The target is a cupin type-2 domain-containing protein from Nitrospira: MDVANLKNIAGVSELNKRGRVLARIGEVDVCVSRFSQHPKWEIHPNGEEVLVGISGELSLVILDEVNPKTIVLKSGDVAVIPQNTWHSPIPNGEVSVLSMGDYAGTTISNSDDPRV

The starting design is a helical minibinder of 85 residues: SEEEEELREEFFEALLEFLQFIAENIDDTEAARRAFRQFIKAIKKLVKARASSGNPSGSEYARTLRRLIRLLRRLRRKVERKLSQ

The predicted pose of the binder on its target:
């Protein structure tokens, strides 16, 4: 893992769908990703997900059972997505994030309401 | 500001050092797994507090980052002590 600078790591052009895996802690992948587009909805059935904003601005819609939440994640901000909870990462231009989660069984949806 | 930028850089460095340390030492040891869970628990508490206060101000933002930096360093030291026993 290149520990020189998280900002520089996120700028590497080789990032893919799940980004670059920096470390694995048990079943949890610690990933850095850079993106300007994202599938509309995503869900992680095997655990909660922690997001740390590296650069750019990410709007994050989280579909709790009764009260949907929208938060903005900028550099240094932290968010937690509860286990098995649909969420929509909406990048404002290009963003970079650090993510930590157990991504086994991760599913996406591009429907307007992924719970149906 | 220059102070906020330096603080963010310190936070990113502390976070990366902690995660790499835990990953290198999580060999089914209870101490490493417990420290990672405590880190996640602390992050959840922080996120709840921010949601209640709305968008953080400059001083609240800095205070939050300093608390996280101290937490990351404390948790790392706790694991280091357990591994040396």
């Amino acid at each position: 893992m290149d520990v020189a600078n998280l900002k520089n790591i996120a700028g590497v052009s080789e990032l893919n769908k799940r980004g670059r895996v920096l470390a694995r802690i048990g079943e949890v992948d610690v990933c850095v990703s850079r993106f300007s587009q994202h599938p509309k909805w995503e869900i992680h059935p095997n655990g909660e997900e922690v997001l740390v904003g590296i650069s750019g601005e990410l709007s994050l819609v989280i579909l709790d059972e009764v009260n949907p939440k929208t938060i903005v994640l900028k550099s240094g901000d932290v968010a937690v997505i509860p286990q098995n909870t649909w969420h929509s990462p909406i990048p404002n231009g290009e963003v970079s994030v650090l993510s930590m989660g157990d991504y086994a069984g991760t599913t996406i949806s591009n429907s307007d309401d992924p719970r149906v | 500001s220059e102070e906020e930028e330096e603080l963010r850089e310190e936070f990113f460095e502390a976070l990366l050092e902690f995660l790499q340390f835990i990953a290198e030492n999580i060999d089914d040891t209870e101490a490493a797994r417990r420290a990672f869970r405590q880190f996640i628990k602390a992050i959840k508490k922080l996120v709840k507090a921010r949601a209640s206060s709305g968008n953080p101000s400059g001083s609240e933002y800095a205070r939050t980052l300093r608390r996280l930096i101290r937490l990351l360093r404390r948790l790392r030291r706790k694991v280091e002590r357990k591994l040396s026993q």

The site is a largely hydrophobic surface on the target's strands, including Ile25, Val28, Val50, Val52, Val78, Val80, Leu98 and Met100, together with its N-terminal segment and the charged Lys7, Glu48 and Asp77. The binder covers it mainly with its first two helices. Every structure and outcome here is a prediction, and none rests on a binding measurement.

The first mutant, p.Leu16Glu, is predicted to bind more weakly than the starting design. In the binder's first helix, Leu16 rests against target Met1, Val3 and Leu6. Glutamate instead meets target Ala4 and Leu6, hydrogen bonding to the latter's backbone, while binder Leu19 and Gln20 lose target Met100 and Met1, respectively. The new bond apparently fails to repay the lost packing in this setting, and the starting design remains the running best.

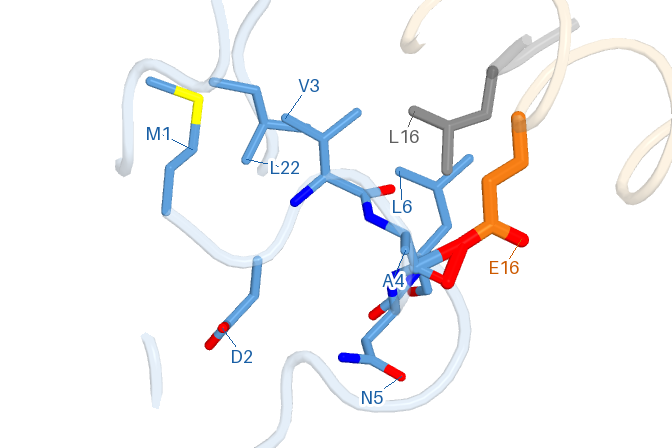
The mutation p.Leu16Glu is shown near target Met1, Val3 and Leu6, with the old side chain gray, the new one orange and the target's residues blue. Here and below, any dashes link polar atoms that lie close in one sampled model; only those that persist from model to model count as bonds in the text.

With p.Arg8Gln, p.Leu15Glu and p.Gln20Ile together, predicted affinity is far lower. The original residues touch the target at Ser75, at Val52 and Leu98, and at Met1, respectively, but the mutant cannot be placed reliably. Burying a charge at binder position 15 is a plausible cost, though its share cannot be separated.

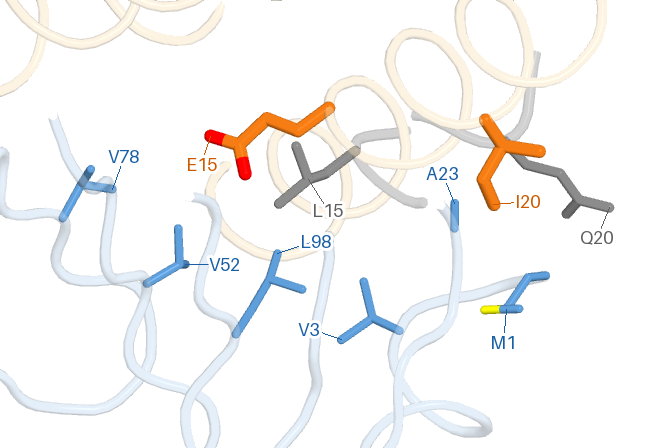
Mutations p.Gln20Ile and p.Leu15Glu appear with target Met1, Val3, Val52 and Leu98.

On its own, p.Ala23Tyr is predicted to impair binding severely. The binder's Ala23 just grazes the target's Ala23, Arg24 and Ile25, and no trustworthy complex emerges with tyrosine. Light contact need not mean spare room, and the ring may simply be too large.

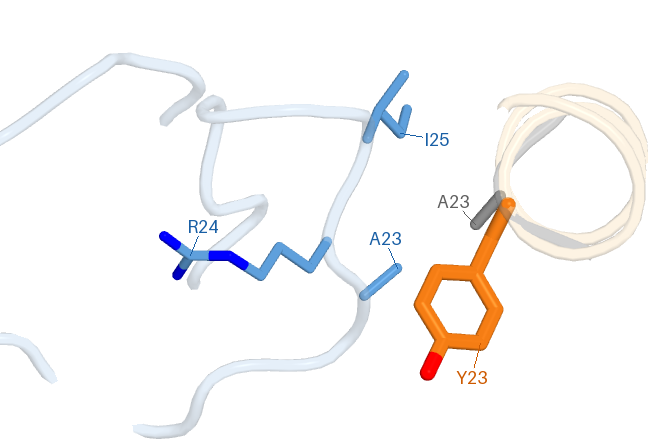
Binder mutation p.Ala23Tyr is overlaid on the earlier pose beside target Ala23, Arg24 and Ile25.

The mutant p.Phe36Met is much less likely to bind, by the model. From the binder's second helix, Phe36 lies against target Ile25 and Val28; with methionine, the binding mode is uncertain. Methionine is hydrophobic but slender and flexible, which suggests that this patch prefers a broad, rigid ring.

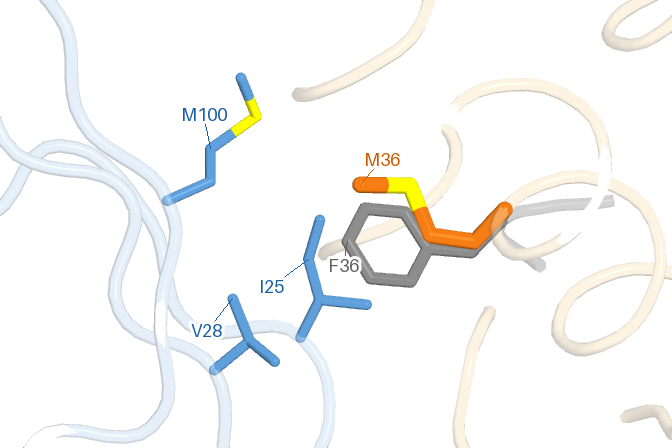
An overlay on the earlier pose shows p.Phe36Met with target Ile25, Val28 and Met100.

The mutation p.Ile43Lys makes predicted binding far weaker. The binder's Ile43 nestles against target Val50 and Val78, and the mutant finds no convincing position. Valines offer nothing to a positive charge, so lysine would probably shed its water without compensation.

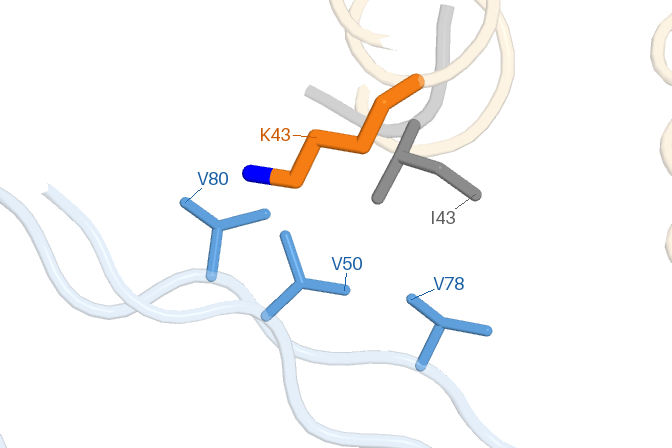
Set on the earlier pose, p.Ile43Lys is drawn with target Val50, Val78 and Val80.

Combining p.Phe12Gln, p.Leu15Phe and p.Ala23Arg lowers predicted affinity sharply. In the running best, Phe12 contacts target Leu6, Lys7 and Gly76, and Leu15 fits against target Val52 and Leu98. The mutant's contacts are unresolved. Added polarity at binder position 12 or crowding at 15 and 23 could each contribute.

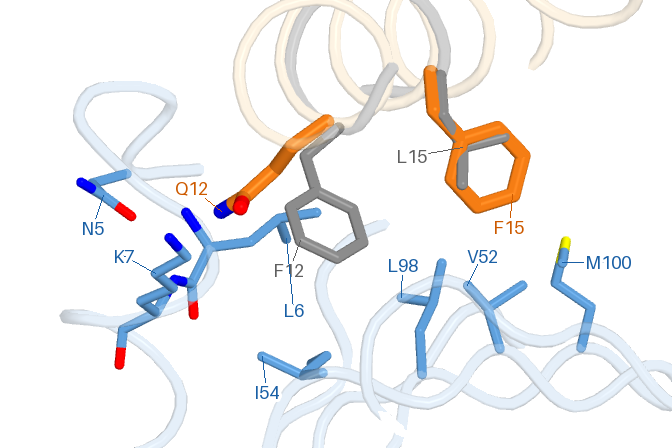
Mutations p.Phe12Gln and p.Leu15Phe are laid onto the earlier pose near target Leu6, Lys7, Val52 and Leu98.

A mutant carrying p.Phe12Arg, p.Leu19Ser and p.Tyr61Gln is predicted to bind much more weakly. It has no dependable placement, so only the old contacts offer clues. Arginine would bring a like charge near target Lys7, serine may not reach target Met100 as leucine does, and glutamine may miss tyrosine's hydrogen bond to the backbone of target Ser75.

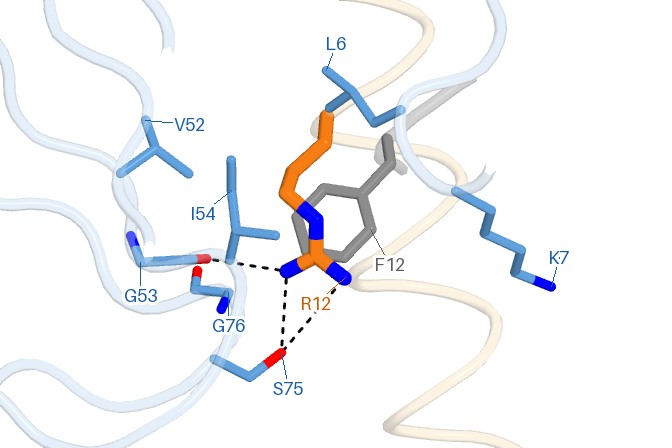
This view shows p.Phe12Arg among target Leu6, Lys7, Val52 and Gly76.

Together, p.Glu9Ala, p.Phe36Pro and p.Lys44Tyr are predicted to impair binding greatly. They remove the side chains that form salt bridges with target Lys7 and Glu48, along with the ring against target Ile25 and Val28. Proline also tends to disrupt helices. No credible complex emerges, and these possible causes stay entangled.

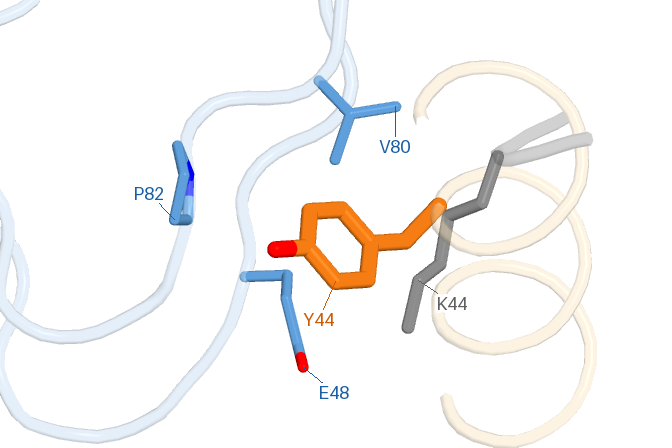
Here p.Lys44Tyr is drawn beside target Glu48, Val80 and Pro82.

With p.Leu15Tyr, p.Ala23Gln and p.Arg50Thr, predicted binding is far weaker. How this mutant would dock is unclear. Tyrosine may crowd target Val52 and Leu98, glutamine enlarges a small residue, and threonine cannot keep arginine's salt bridge to target Asp77.

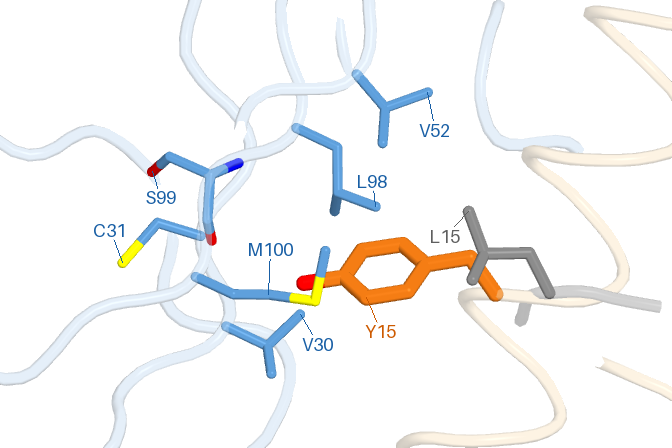
Superimposed on the earlier pose, p.Leu15Tyr appears with target Val30, Val52, Leu98 and Met100.

For p.Lys44Trp alone, predicted affinity is much lower. The binder's Lys44 pairs with target Glu48 and leans on target Val80, whereas tryptophan's contacts cannot be established. Its wide double ring may fit too poorly to compensate for the lost charge.

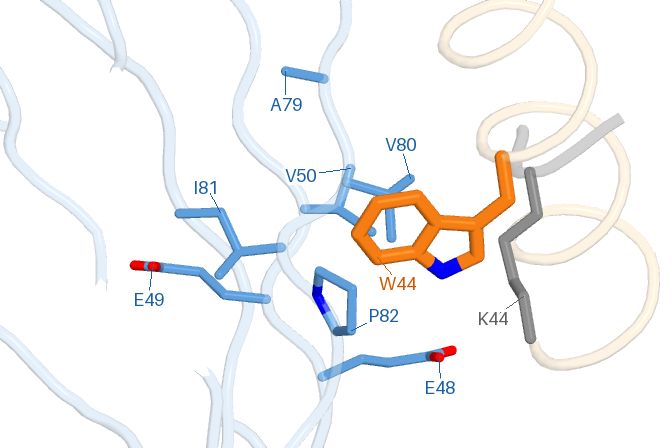
The earlier pose frames p.Lys44Trp with target Glu48, Val50 and Val80.

The mutant p.Arg50Trp is far less likely to bind, by the model. In the binder's second helix, Arg50 forms a salt bridge with target Asp77, and the mutant yields no settled arrangement. A bulky aromatic group may suit this polar spot less than a flexible, positively charged chain.

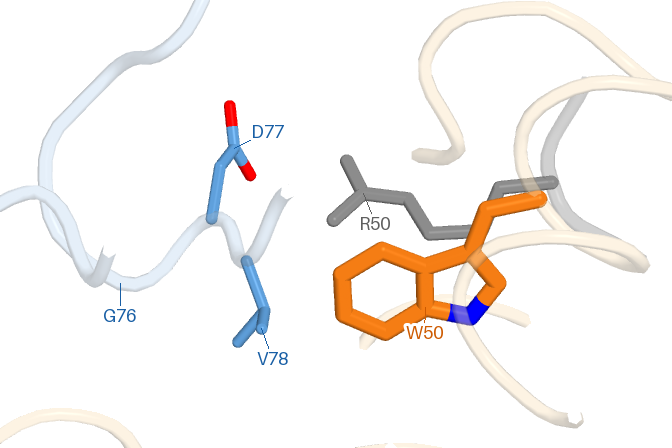
Target Gly76, Asp77 and Val78 are shown with p.Arg50Trp.

A mutant with p.Phe11Leu, p.Leu19Gln and p.Phe36Ile is predicted to bind far more weakly. Its orientation is undetermined, but all three mutations could thin the hydrophobic cover: over target Val52, over target Met100, and over target Ile25 and Val28, respectively.

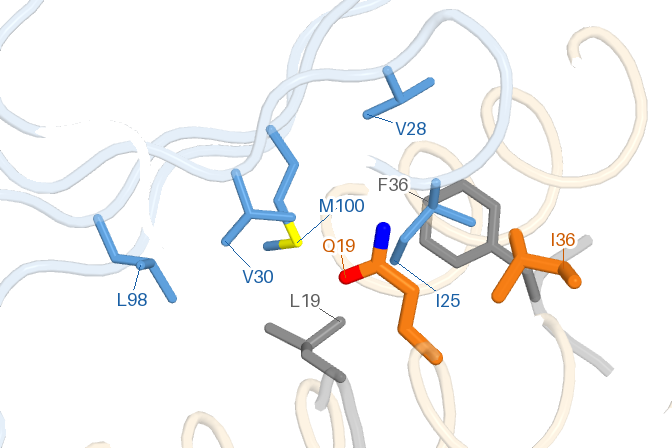
On the earlier pose, p.Leu19Gln and p.Phe36Ile are drawn with target Ile25, Val28, Leu98 and Met100.

The mutant p.Ile26His is predicted to bind more tightly and becomes the running best. In the binder's first helix, Ile26 presses on target Ile25, while histidine only brushes target Ala23, Arg24 and Ile25. Elsewhere, binder Phe11 trades target Val52 for Val78, binder Phe12 and Leu16 gain target Val3 and Asp2, and binder Leu19 and Lys44 lose target Met100 and Val80. These mixed shifts do not clearly explain the gain.

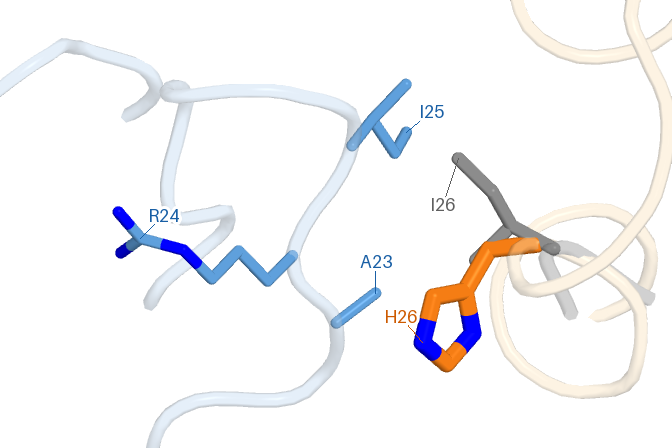
With the old binder laid onto the new pose, p.Ile26His appears beside target Ala23, Arg24 and Ile25.

Adding p.Arg33Ala, p.Phe36Leu and p.Phe39Trp to the His26 design is predicted to impair binding heavily. Binder Arg33 only skims the target, but binder Phe36 now spans target Ile25, Val28, Val30 and Met100, the last shared with binder Phe39. The mutant's geometry is uncertain; leucine may underfill this patch while tryptophan crowds it.

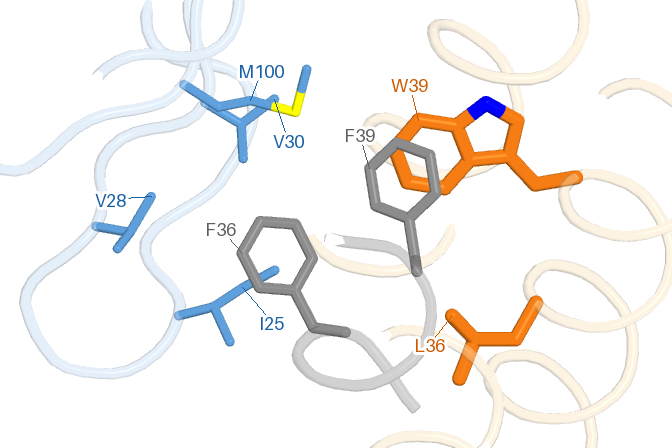
Mutations p.Phe36Leu and p.Phe39Trp are overlaid on the earlier pose near target Ile25, Val28, Val30 and Met100.

After p.Leu16Ile, p.Gln20Glu and p.Arg50Glu, predicted affinity is far lower. Binder Leu16 lies along the target's N-terminal segment, where binder Gln20 hydrogen bonds to the backbone of target Met1. No reliable complex results, but the new glutamates might be repelled by target Asp2 and Asp77.

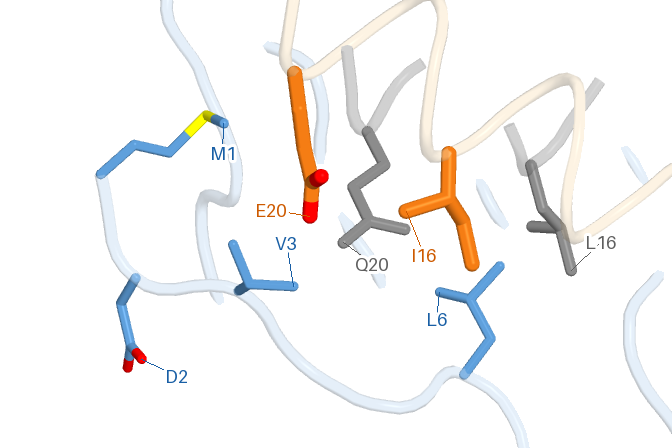
Target Met1, Asp2, Val3 and Leu6 accompany p.Leu16Ile and p.Gln20Glu.

Together, p.Phe12Leu, p.Lys44Ile and p.Leu65Tyr are predicted to improve binding greatly, and all three join His26 in the running best. Binder position 12 exchanges target Val3 and Val52 for Lys7, keeping Ile54. Binder Ile44 replaces a salt bridge with packing against target Glu48, Val50 and Val80. From the binder's third helix, where leucine makes no lasting contact, Tyr65 hydrogen bonds to the backbone of target Gly76. Other contacts shift too. Fuller cover of target Val50 and Val80 and the new bond may both help, but no mutation is isolated.

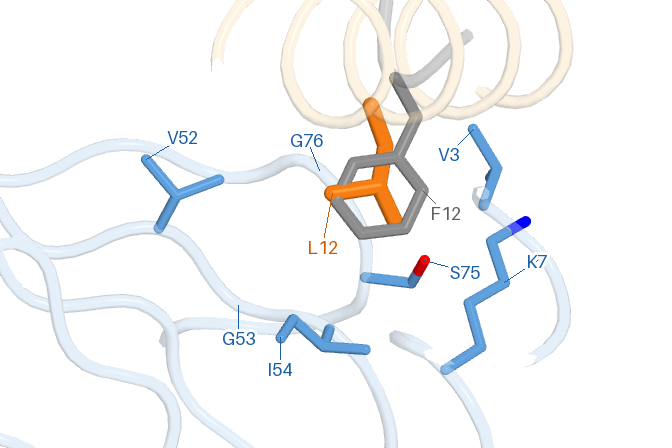
This view shows p.Phe12Leu with target Val3, Lys7, Val52 and Ile54.

With p.Glu4Leu, p.Leu16Glu and p.Asp28Lys, predicted binding is stronger, and the mutant becomes the running best. Binder positions 4 and 28 have no persistent target contact before or after. Binder Glu16 keeps target Leu6 but loses Val3 and Lys7, and binder Arg8 and Leu12 also shed contacts, so the interface does not explain the gain. Since p.Leu16Glu alone lowers the starting design's predicted affinity, its effect may depend on context, or its companions may outweigh it.

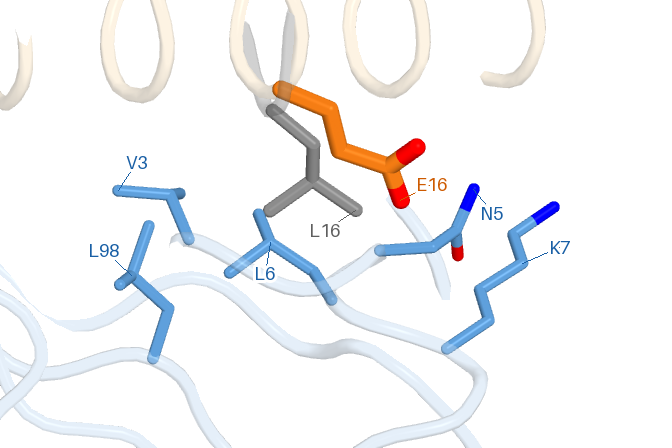
Here p.Leu16Glu appears with target Val3, Leu6 and Lys7.

The mutant combining p.Leu12Gln, p.Ile40Phe and p.Lys48Phe is predicted to bind much more weakly and is not kept. Binder position 12 touches the target only lightly either way, and binder Phe40 adds target Val50 to that position's contact with Met100. Binder position 48 swaps a salt bridge with target Glu48 for packing against target Pro82. The lost charge pair, crowding or added polarity may outweigh the new contacts.

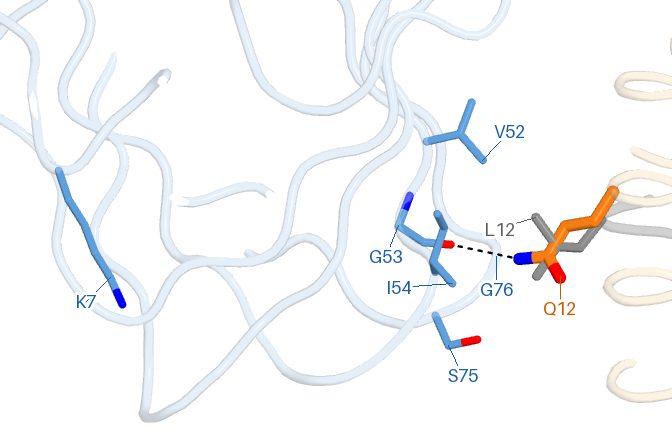
The mutation p.Leu12Gln is drawn near target Val52, Ile54, Ser75 and Gly76.

The best design overall carries p.Glu4Leu, p.Phe12Leu, p.Leu16Glu, p.Ile26His, p.Asp28Lys, p.Lys44Ile and p.Leu65Tyr. Its interface is modelled with confidence, and it is predicted to bind far more tightly than the start. Its sequence is: SEELEELREEFLEALEEFLQFIAENHDKTEAARRAFRQFIKAIIKLVKARASSGNPSGSEYARTYRRLIRLLRRLRRKVERKLSQ

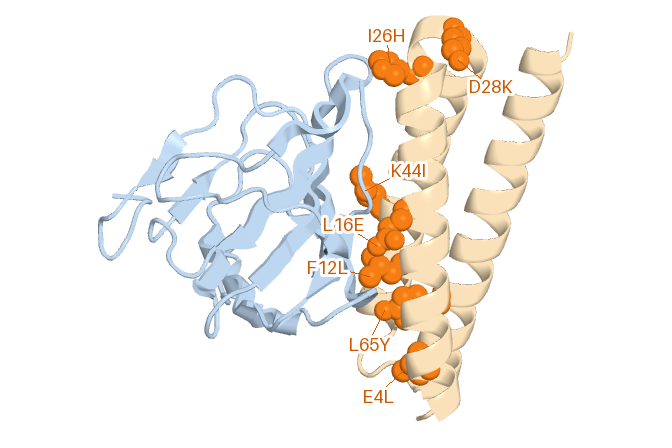
The final complex shows the target in pale blue and the binder in pale orange, with side chains that differ from the start as orange spheres.

The predictions favor a binder with a closely fitted hydrophobic face. Single mutants give the clearest support to an aromatic Phe36 over target Ile25, Val28, Val30 and Met100, a nonpolar Ile43 on target Val50 and Val78, and a small residue at binder position 23. Binder Phe11 and the aliphatic Leu15, Leu19, Ile22, Ile40, Ile44 and Val47 complete that face, with less direct evidence for each.

Around it, the predictions favor polar binder residues: His26 beside target Ile25, Arg8 and Lys48 pairing with target Asp77 and Glu48, and Arg50 and Tyr65 hydrogen bonding to the backbone of target Val78 and Gly76. They disfavor charge against the target's strand valines, loss of the aromatic ring at binder position 36, and large aromatic side chains at binder positions 23, 44 and 50, and possibly 15.